A phenylalanine near the start of the target's first helix was the most distinctive residue of the site, a large, flat ring in a stretch rich in aromatic and aliphatic side chains. The target was a bacterial MafI family immunity protein, or possibly one domain of it, and the binder was a helical minibinder of 71 residues. Every structure and binding outcome here was predicted by computation, and none was measured.

Target sequence: MFKFIRRLFYYVQADKNLKEATALVAESLIQAGYPERVQDVYDNIEHNESGLALENLCENLYDFSCPVPQKAYDLLERSGLAMDVDKDYWERLKPLIVK

Starting binder: NPRAAMLLEERIALVARAEDVVARDGGGEPLDPAEVEELRQAIERWFPAQKQLLKILRAEYDTNPAARRRR

Modelled complex:
């Protein structure tokens, strides 16, 4: 009946999923020497620039070769699909996934 | 950028509508099928607008990185 209600759920959860993924990779960014990149994500979301936040987070994780927990990767993918971000941003992180 | 500002306002309004529908559905409220269909169409139209918004923001970020830190 309302199959798209699930799509709506993911759309409204995109910011929450991105915030949770950021929290999961925050230590990796701090250990790489870039604690400010964690706050940058939250700031962008606060200003309704969540797509930019996702792109920049993925770029930072990739450029700094940060370990990415599997759960964080799944949340980045979920958020990216919901916001129609270019999939290459998070898919290039696959080699960095750790368990 | 006036175009980006307009698109950001549209995102805020659309998210608010979607949150309201999801909350009412989760509370067991029967939803008007016409309202649900209208929102579905609004979401379908939004994805191209989201891509445009992201392109504008990315271009501004790439040409003036200092601006991204000072919202």
């Amino acid at each position: 009946m309302f199959k798209f209600i699930r799509r709506l759920f993911y759309y409204v959860q995109a910011d929450k999923n991105l915030k949770e993924a950021t929290a999961l990779v925050a230590e990796s960014l701090i250990q790489a020497g870039y604690p400010e990149r964690v706050q940058d994500v939250y700031d962008n979301i606060e200003h309704n620039e969540s797509g930019l936040a996702l792109e920049n987070l993925c770029e930072n994780l990739y450029d700094f070769s940060c370990p990415v927990p599997q759960k964080a990767y799944d949340l980045l993918e979920r958020s990216g699909l919901a916001m129609d971000v270019d999939k290459d941003y998070w898919e290039r992180l696959k080699p960095l996934i750790v368990k | 950028n006036p175009r980006a500002a307009m698109l950001l306002e549209e995102r805020i309004a659309l998210v608010a509508r979607a949150e309201d529908v999801v909350a009412r559905d989760g509370g067991g409220e029967p939803l008007d099928p016409a309202e649900v269909e209208e929102l579905r169409q609004a979401i379908e139209r939004w994805f191209p607008a989201q891509k445009q918004l992201l392109k504008i923001l990315r271009a501004e970020y790439d040409t003036n990185p200092a601006a991204r830190r000072r919202r």

The starting binder could not be placed on the target with any confidence. It served as the first lead, and each design made its swaps in whichever binder was then the current lead.

With V36I, in the binder's second helix, predicted binding ended up about where it had been. Isoleucine kept valine's branched, hydrophobic character and added one carbon. Neither version had a dependable pose, and the swap was not kept.

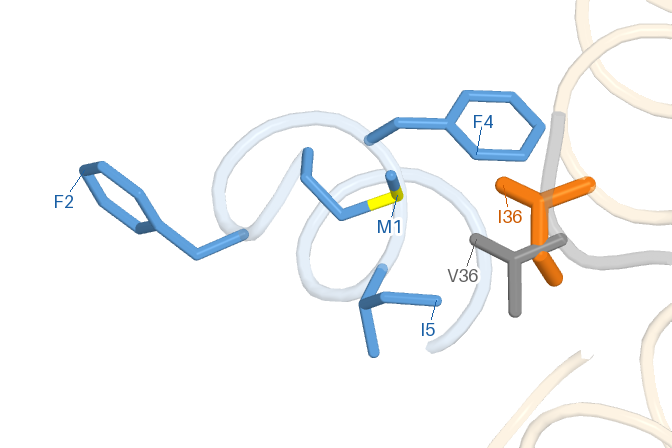
V36I is shown beside target M1, F2, F4 and I5, with the old side chain in gray, the new one in orange and target residues in blue. The close-ups each come from a single predicted structure, whose polar contacts are dashed; the description keeps to bonds found in a majority of the models.

The predicted consequence of W46M/Q50I/L57N for complex formation was a loss. These swaps in the second helix removed a large aromatic ring, made a polar position hydrophobic and made a hydrophobic one polar. With the placement uncertain before and after, no contact could explain the result, and no single swap could be blamed.

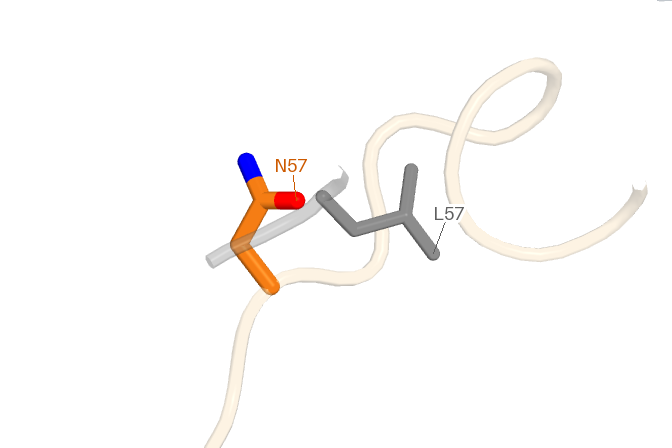
L57N is shown with the old binder laid onto the new pose and no target residue close enough to draw.

Set against the current lead, L39K/I43A/R58H was predicted to bind more weakly. In the second helix, a leucine became charged, an isoleucine shrank and an arginine gave way to a shorter, mostly neutral histidine. Lost hydrophobic surface or lost reach could have mattered, but the pose stayed unresolved.

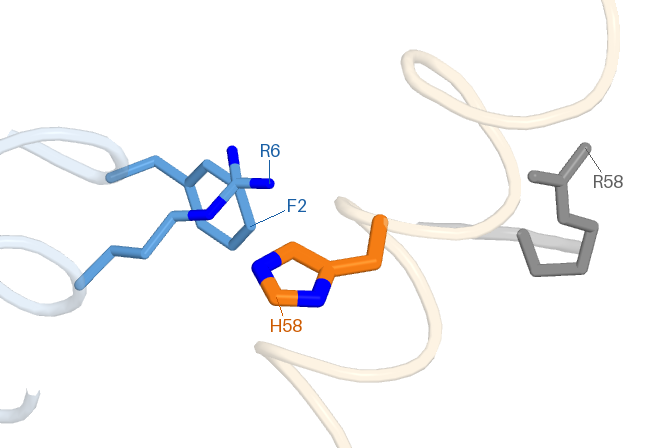
R58H is shown near target F2 and R6, with the old binder laid onto the new pose.

L14M, in the first helix, performed like the current lead in the prediction. The leucine had no reliable placement, and the more flexible methionine made no lasting contact with the target. The starting binder remained the lead.

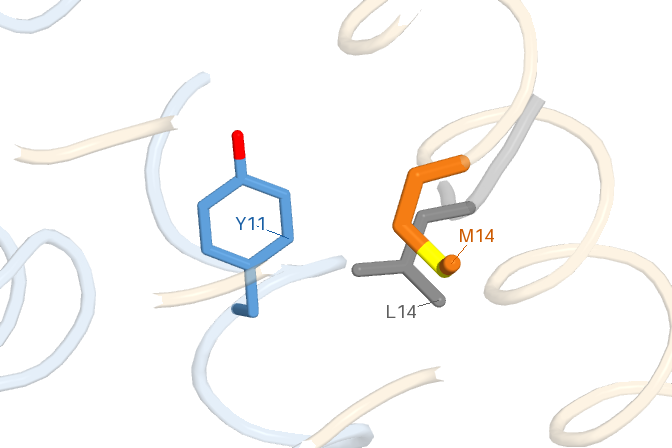
L14M is shown with target Y11.

When the binder took on R11Q, its predicted engagement with the target was impaired. Glutamine kept this first-helix position polar but shortened it and removed its positive charge. Neither pose was firm enough to reveal a partner.

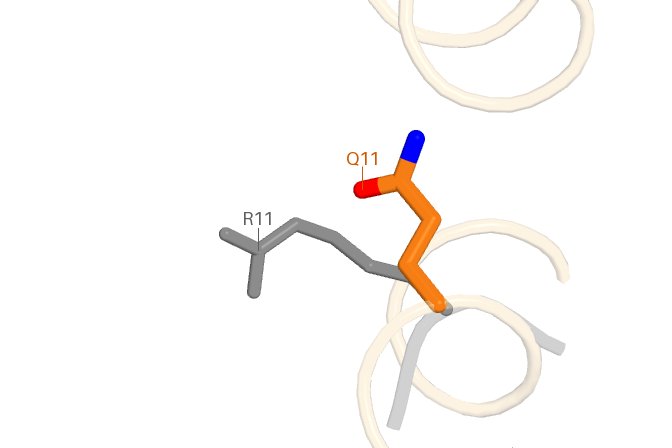
R11Q is shown with the old binder laid onto the new pose and no target residue within drawing range.

As for R11Y, the binder ended up with worse predicted binding. Tyrosine offered bulk and a hydroxyl group, which apparently did not stand in for arginine, though there was again no trustworthy pose to inspect.

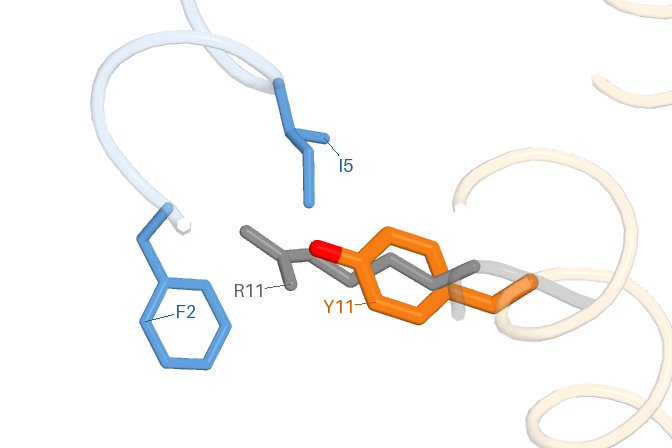
R11Y is shown near target F2 and I5, with the old binder laid onto the new pose.

For R11Q/K51R/R58K, the computed effect on complex formation was a loss. The two second-helix swaps conserved positive charge while changing its reach and shape. R11Q had already been unfavorable alone and may have accounted for the decline, so this design, also without a settled pose, said little about the other two.

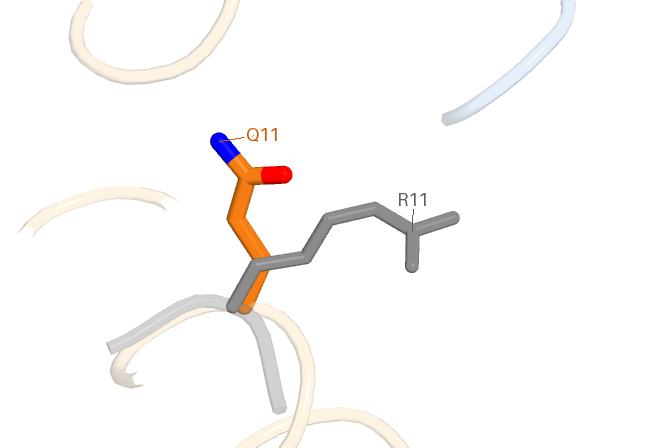
R11Q is shown in the three-swap design, with the old binder laid onto the new pose and no target residue near enough to draw.

The R11L variant was predicted to bind more weakly than the current lead. Leucine suits a helix well, so poor helix formation was an unlikely cause. Polar, aromatic and aliphatic replacements had now all fallen short, suggesting that the position needed arginine's charge or long reach, although the uncertain poses could not confirm this.

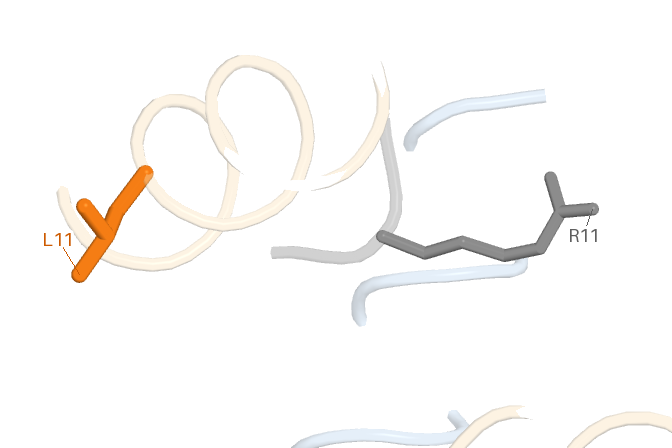
R11L is shown with the old binder laid onto the new pose and no target residue nearby.

V22A/R58W/R71K underperformed the current lead in the modelling. It trimmed a hydrophobic side chain in the first helix, replaced a charge with a bulky ring in the second and made a conservative change at the C terminus. No credible pose emerged to separate their effects.

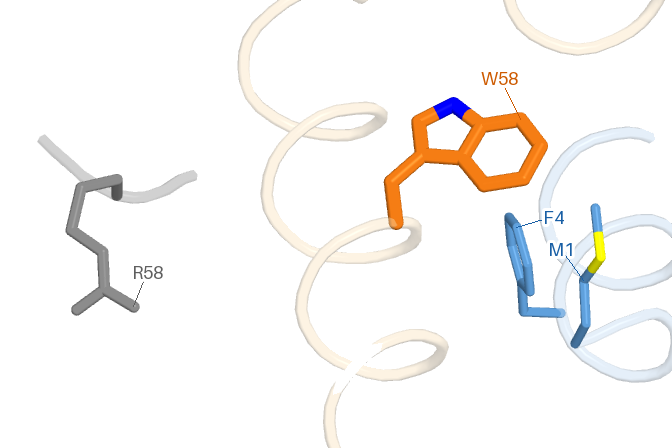
R58W is shown near target M1 and F4, with the old binder laid onto the new pose.

Once the binder carried L31N/R40S/R68L, its engagement was expected to be impaired. A loop leucine turned polar, and arginines in the second and third helices lost their charge and length. The docking remained doubtful, leaving the cause open.

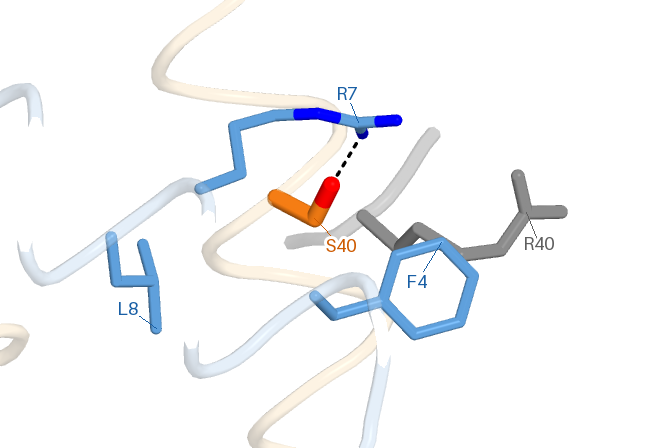
R40S is shown with target F4, R7 and L8.

With K51L, predicted binding ended up worse. As a lone swap, it suggested that this second-helix position preferred a long, charged side chain to a hydrophobic one, but no dependable contacts were available to say why.

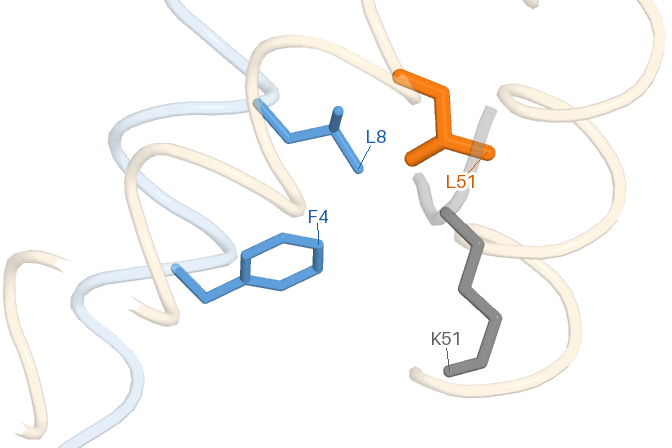
K51L is shown near target F4 and L8, with the old binder laid onto the new pose.

V21I/D25E/D62E brought a predicted loss in complex formation. Each swap added one carbon without changing charge, two in the first helix and one in the second. The pose was still unreliable, and the starting binder stayed in the lead.

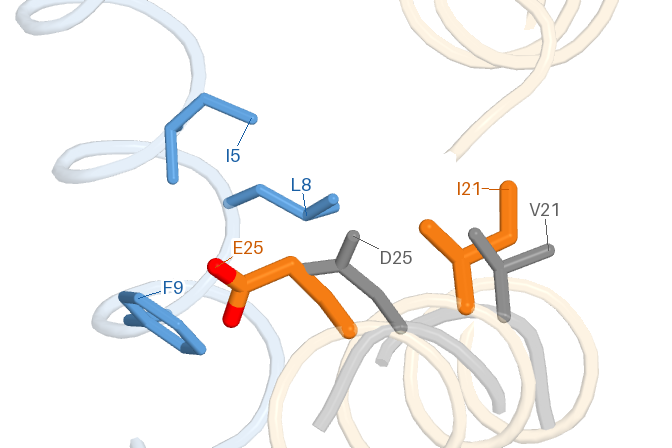
V21I and D25E are shown with target I5, L8 and F9.

D25E on its own was predicted to bind far more tightly than the current lead, and it became the new lead. The binder now had a defined pose, in which E25 only grazed target M1 and F2. So slight a contact did not explain so large a gain. Glutamate favors helices more than aspartate does and may have steadied the first helix, or its extra reach may have suited the target's N terminus. Since the preceding design also held D25E, the benefit was apparently cancelled there by V21I, D62E or both.

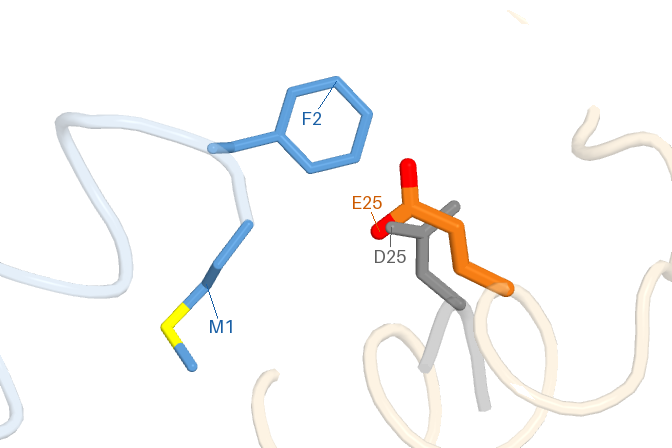
D25E is shown with target M1 and F2, with the old binder laid onto the new pose.

A18L/I43M/L54S fell far short of the current lead in predicted binding. In the lead, binder A18 had nestled against target I5 and F9, binder I43 against target F4 and L8, and binder L54 against target G51, L52 and E55. After the swaps, the binder could no longer be placed reliably. Leucine may have crowded a space sized for alanine, methionine may have fitted less snugly than isoleucine, and serine offered little packing surface. All were plausible, and none was tested alone.

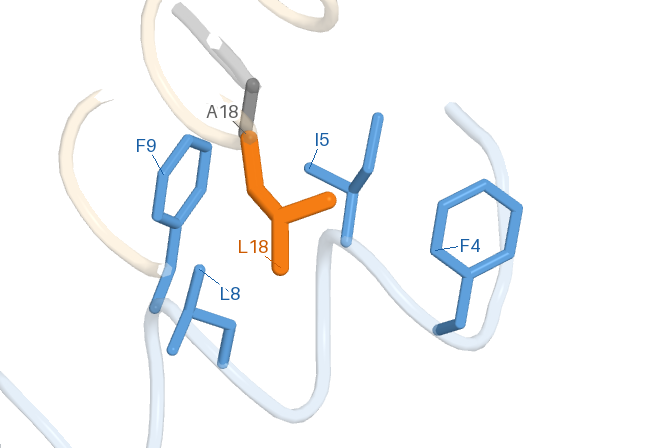
A18L is shown with target F4, I5, L8 and F9, with the variant laid onto the earlier design's pose.

When the binder took on R58A/R68L/R70Q, its predicted engagement was severely impaired. Binder R58 had formed salt bridges with target E55 and E59 and a hydrogen bond to target N56, none of which an alanine side chain could supply. In the third helix, binder R68 had only brushed target E59, and R70 had no consistent partner. That made R58A the likeliest reason the defined pose disappeared, though three positive charges were removed together.

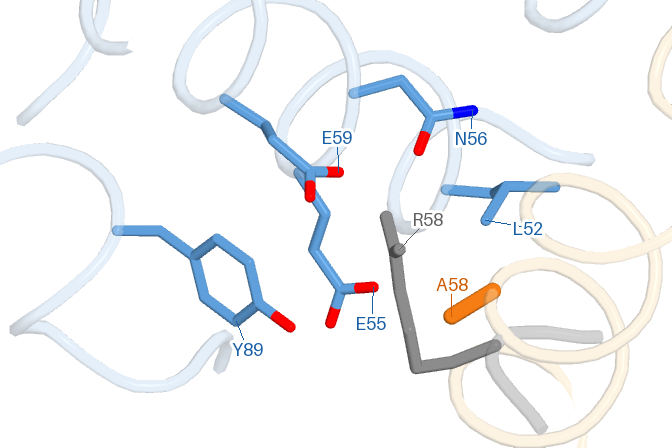
R58A is shown with target L52, E55, N56, E59 and Y89, with the variant laid onto the earlier design's pose.

As for L39V/Q50E/R58Q, predicted binding ended up far worse, and the pose again became uncertain. Binder L39 had rested on target F4, which the shorter valine might not reach. Binder Q50 had hydrogen-bonded to target Y11 and N48, whereas glutamate would lack its donor group and bring negative charge near an acidic surface. Glutamine at position 58 could still form hydrogen bonds, but no salt bridges. Any of the three could have contributed, and the D25E binder remained the lead.

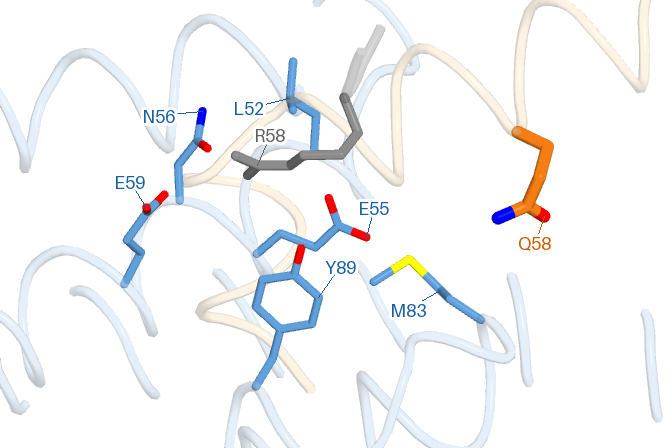
R58Q is shown with target L52, E55, N56, E59, M83 and Y89, with the variant laid onto the earlier design's pose.

For P48R/L54Q/T63R, all in the second helix, the predicted consequence was a gain, and the swaps were carried forward. Binder positions 48 and 63 had no stable target contact before or after. Q54 still lay against target G51 but gave up the leucine's packing on target L52 and E55, while binder K51 gained a hydrogen bond to the backbone of target D84. Removing a proline may have regularized the helix, and the added arginines and polar glutamine may have suited the acidic surface. The credit could not be divided among them.

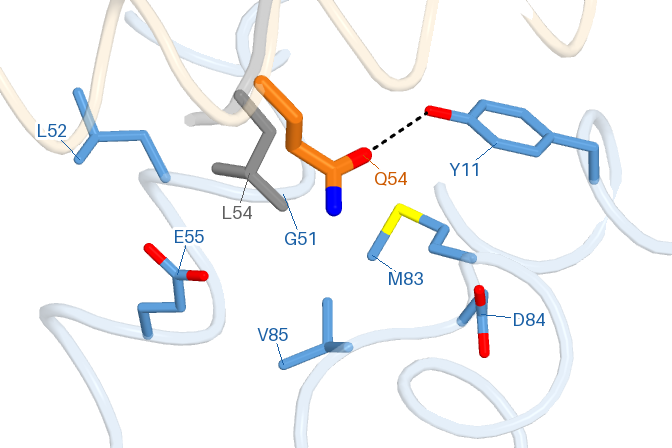
L54Q is shown with target Y11, G51, L52, E55, M83, D84 and V85.

The best design overall was this one, D25E/P48R/L54Q/T63R relative to the start, with far better predicted binding and a confidently modelled interface.

Final binder: NPRAAMLLEERIALVARAEDVVAREGGGEPLDPAEVEELRQAIERWFRAQKQLQKILRAEYDRNPAARRRR

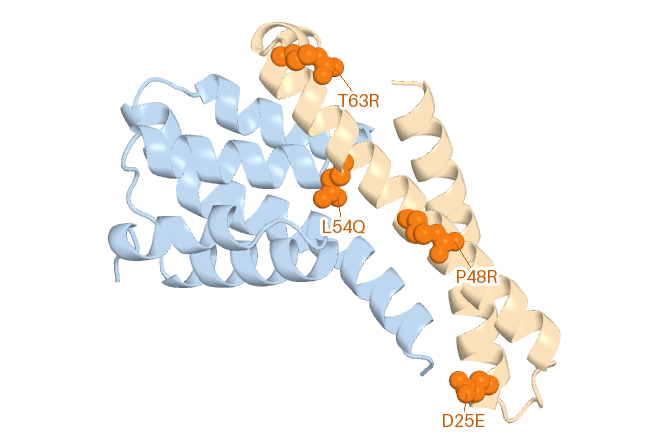
The whole final complex is shown with the target in pale blue, the binder in pale orange and the side chains that differ from the start as orange spheres.

The predictions favored a binder that covered the target's N-terminal hydrophobic stretch with closely fitted nonpolar side chains. Target F4 was surrounded by binder V36, L39, I43 and the long side chain of R40. Target I5 and F9 met the small A18 and V22, target F2 met binder V21, L31 and V36, and target L8 and Y11 met the rings of binder W46 and F47. Most of these assignments rested on the final model, with no single swap to test them.

Beyond that patch, the predictions favored long, positive side chains facing the target's acids. Binder R11 paired with target D15 and binder K51 with target D84, which offered a likely reason for the losses when either was replaced alone. Binder R58 paired with target E55 and hydrogen-bonded to target N56, while the neutral amide of binder Q50 bonded to target Y11 and N48. Glutamate was preferred to aspartate at binder position 25, and position 54 accommodated glutamine in the company of the two added arginines.

The clearest thing to avoid was removing the charge at binder position 11 or 51. Replacing R58 and resizing the side chains over the hydrophobic patch also called for caution, although the predicted losses there came only from combined swaps, and V36I alone was tolerated.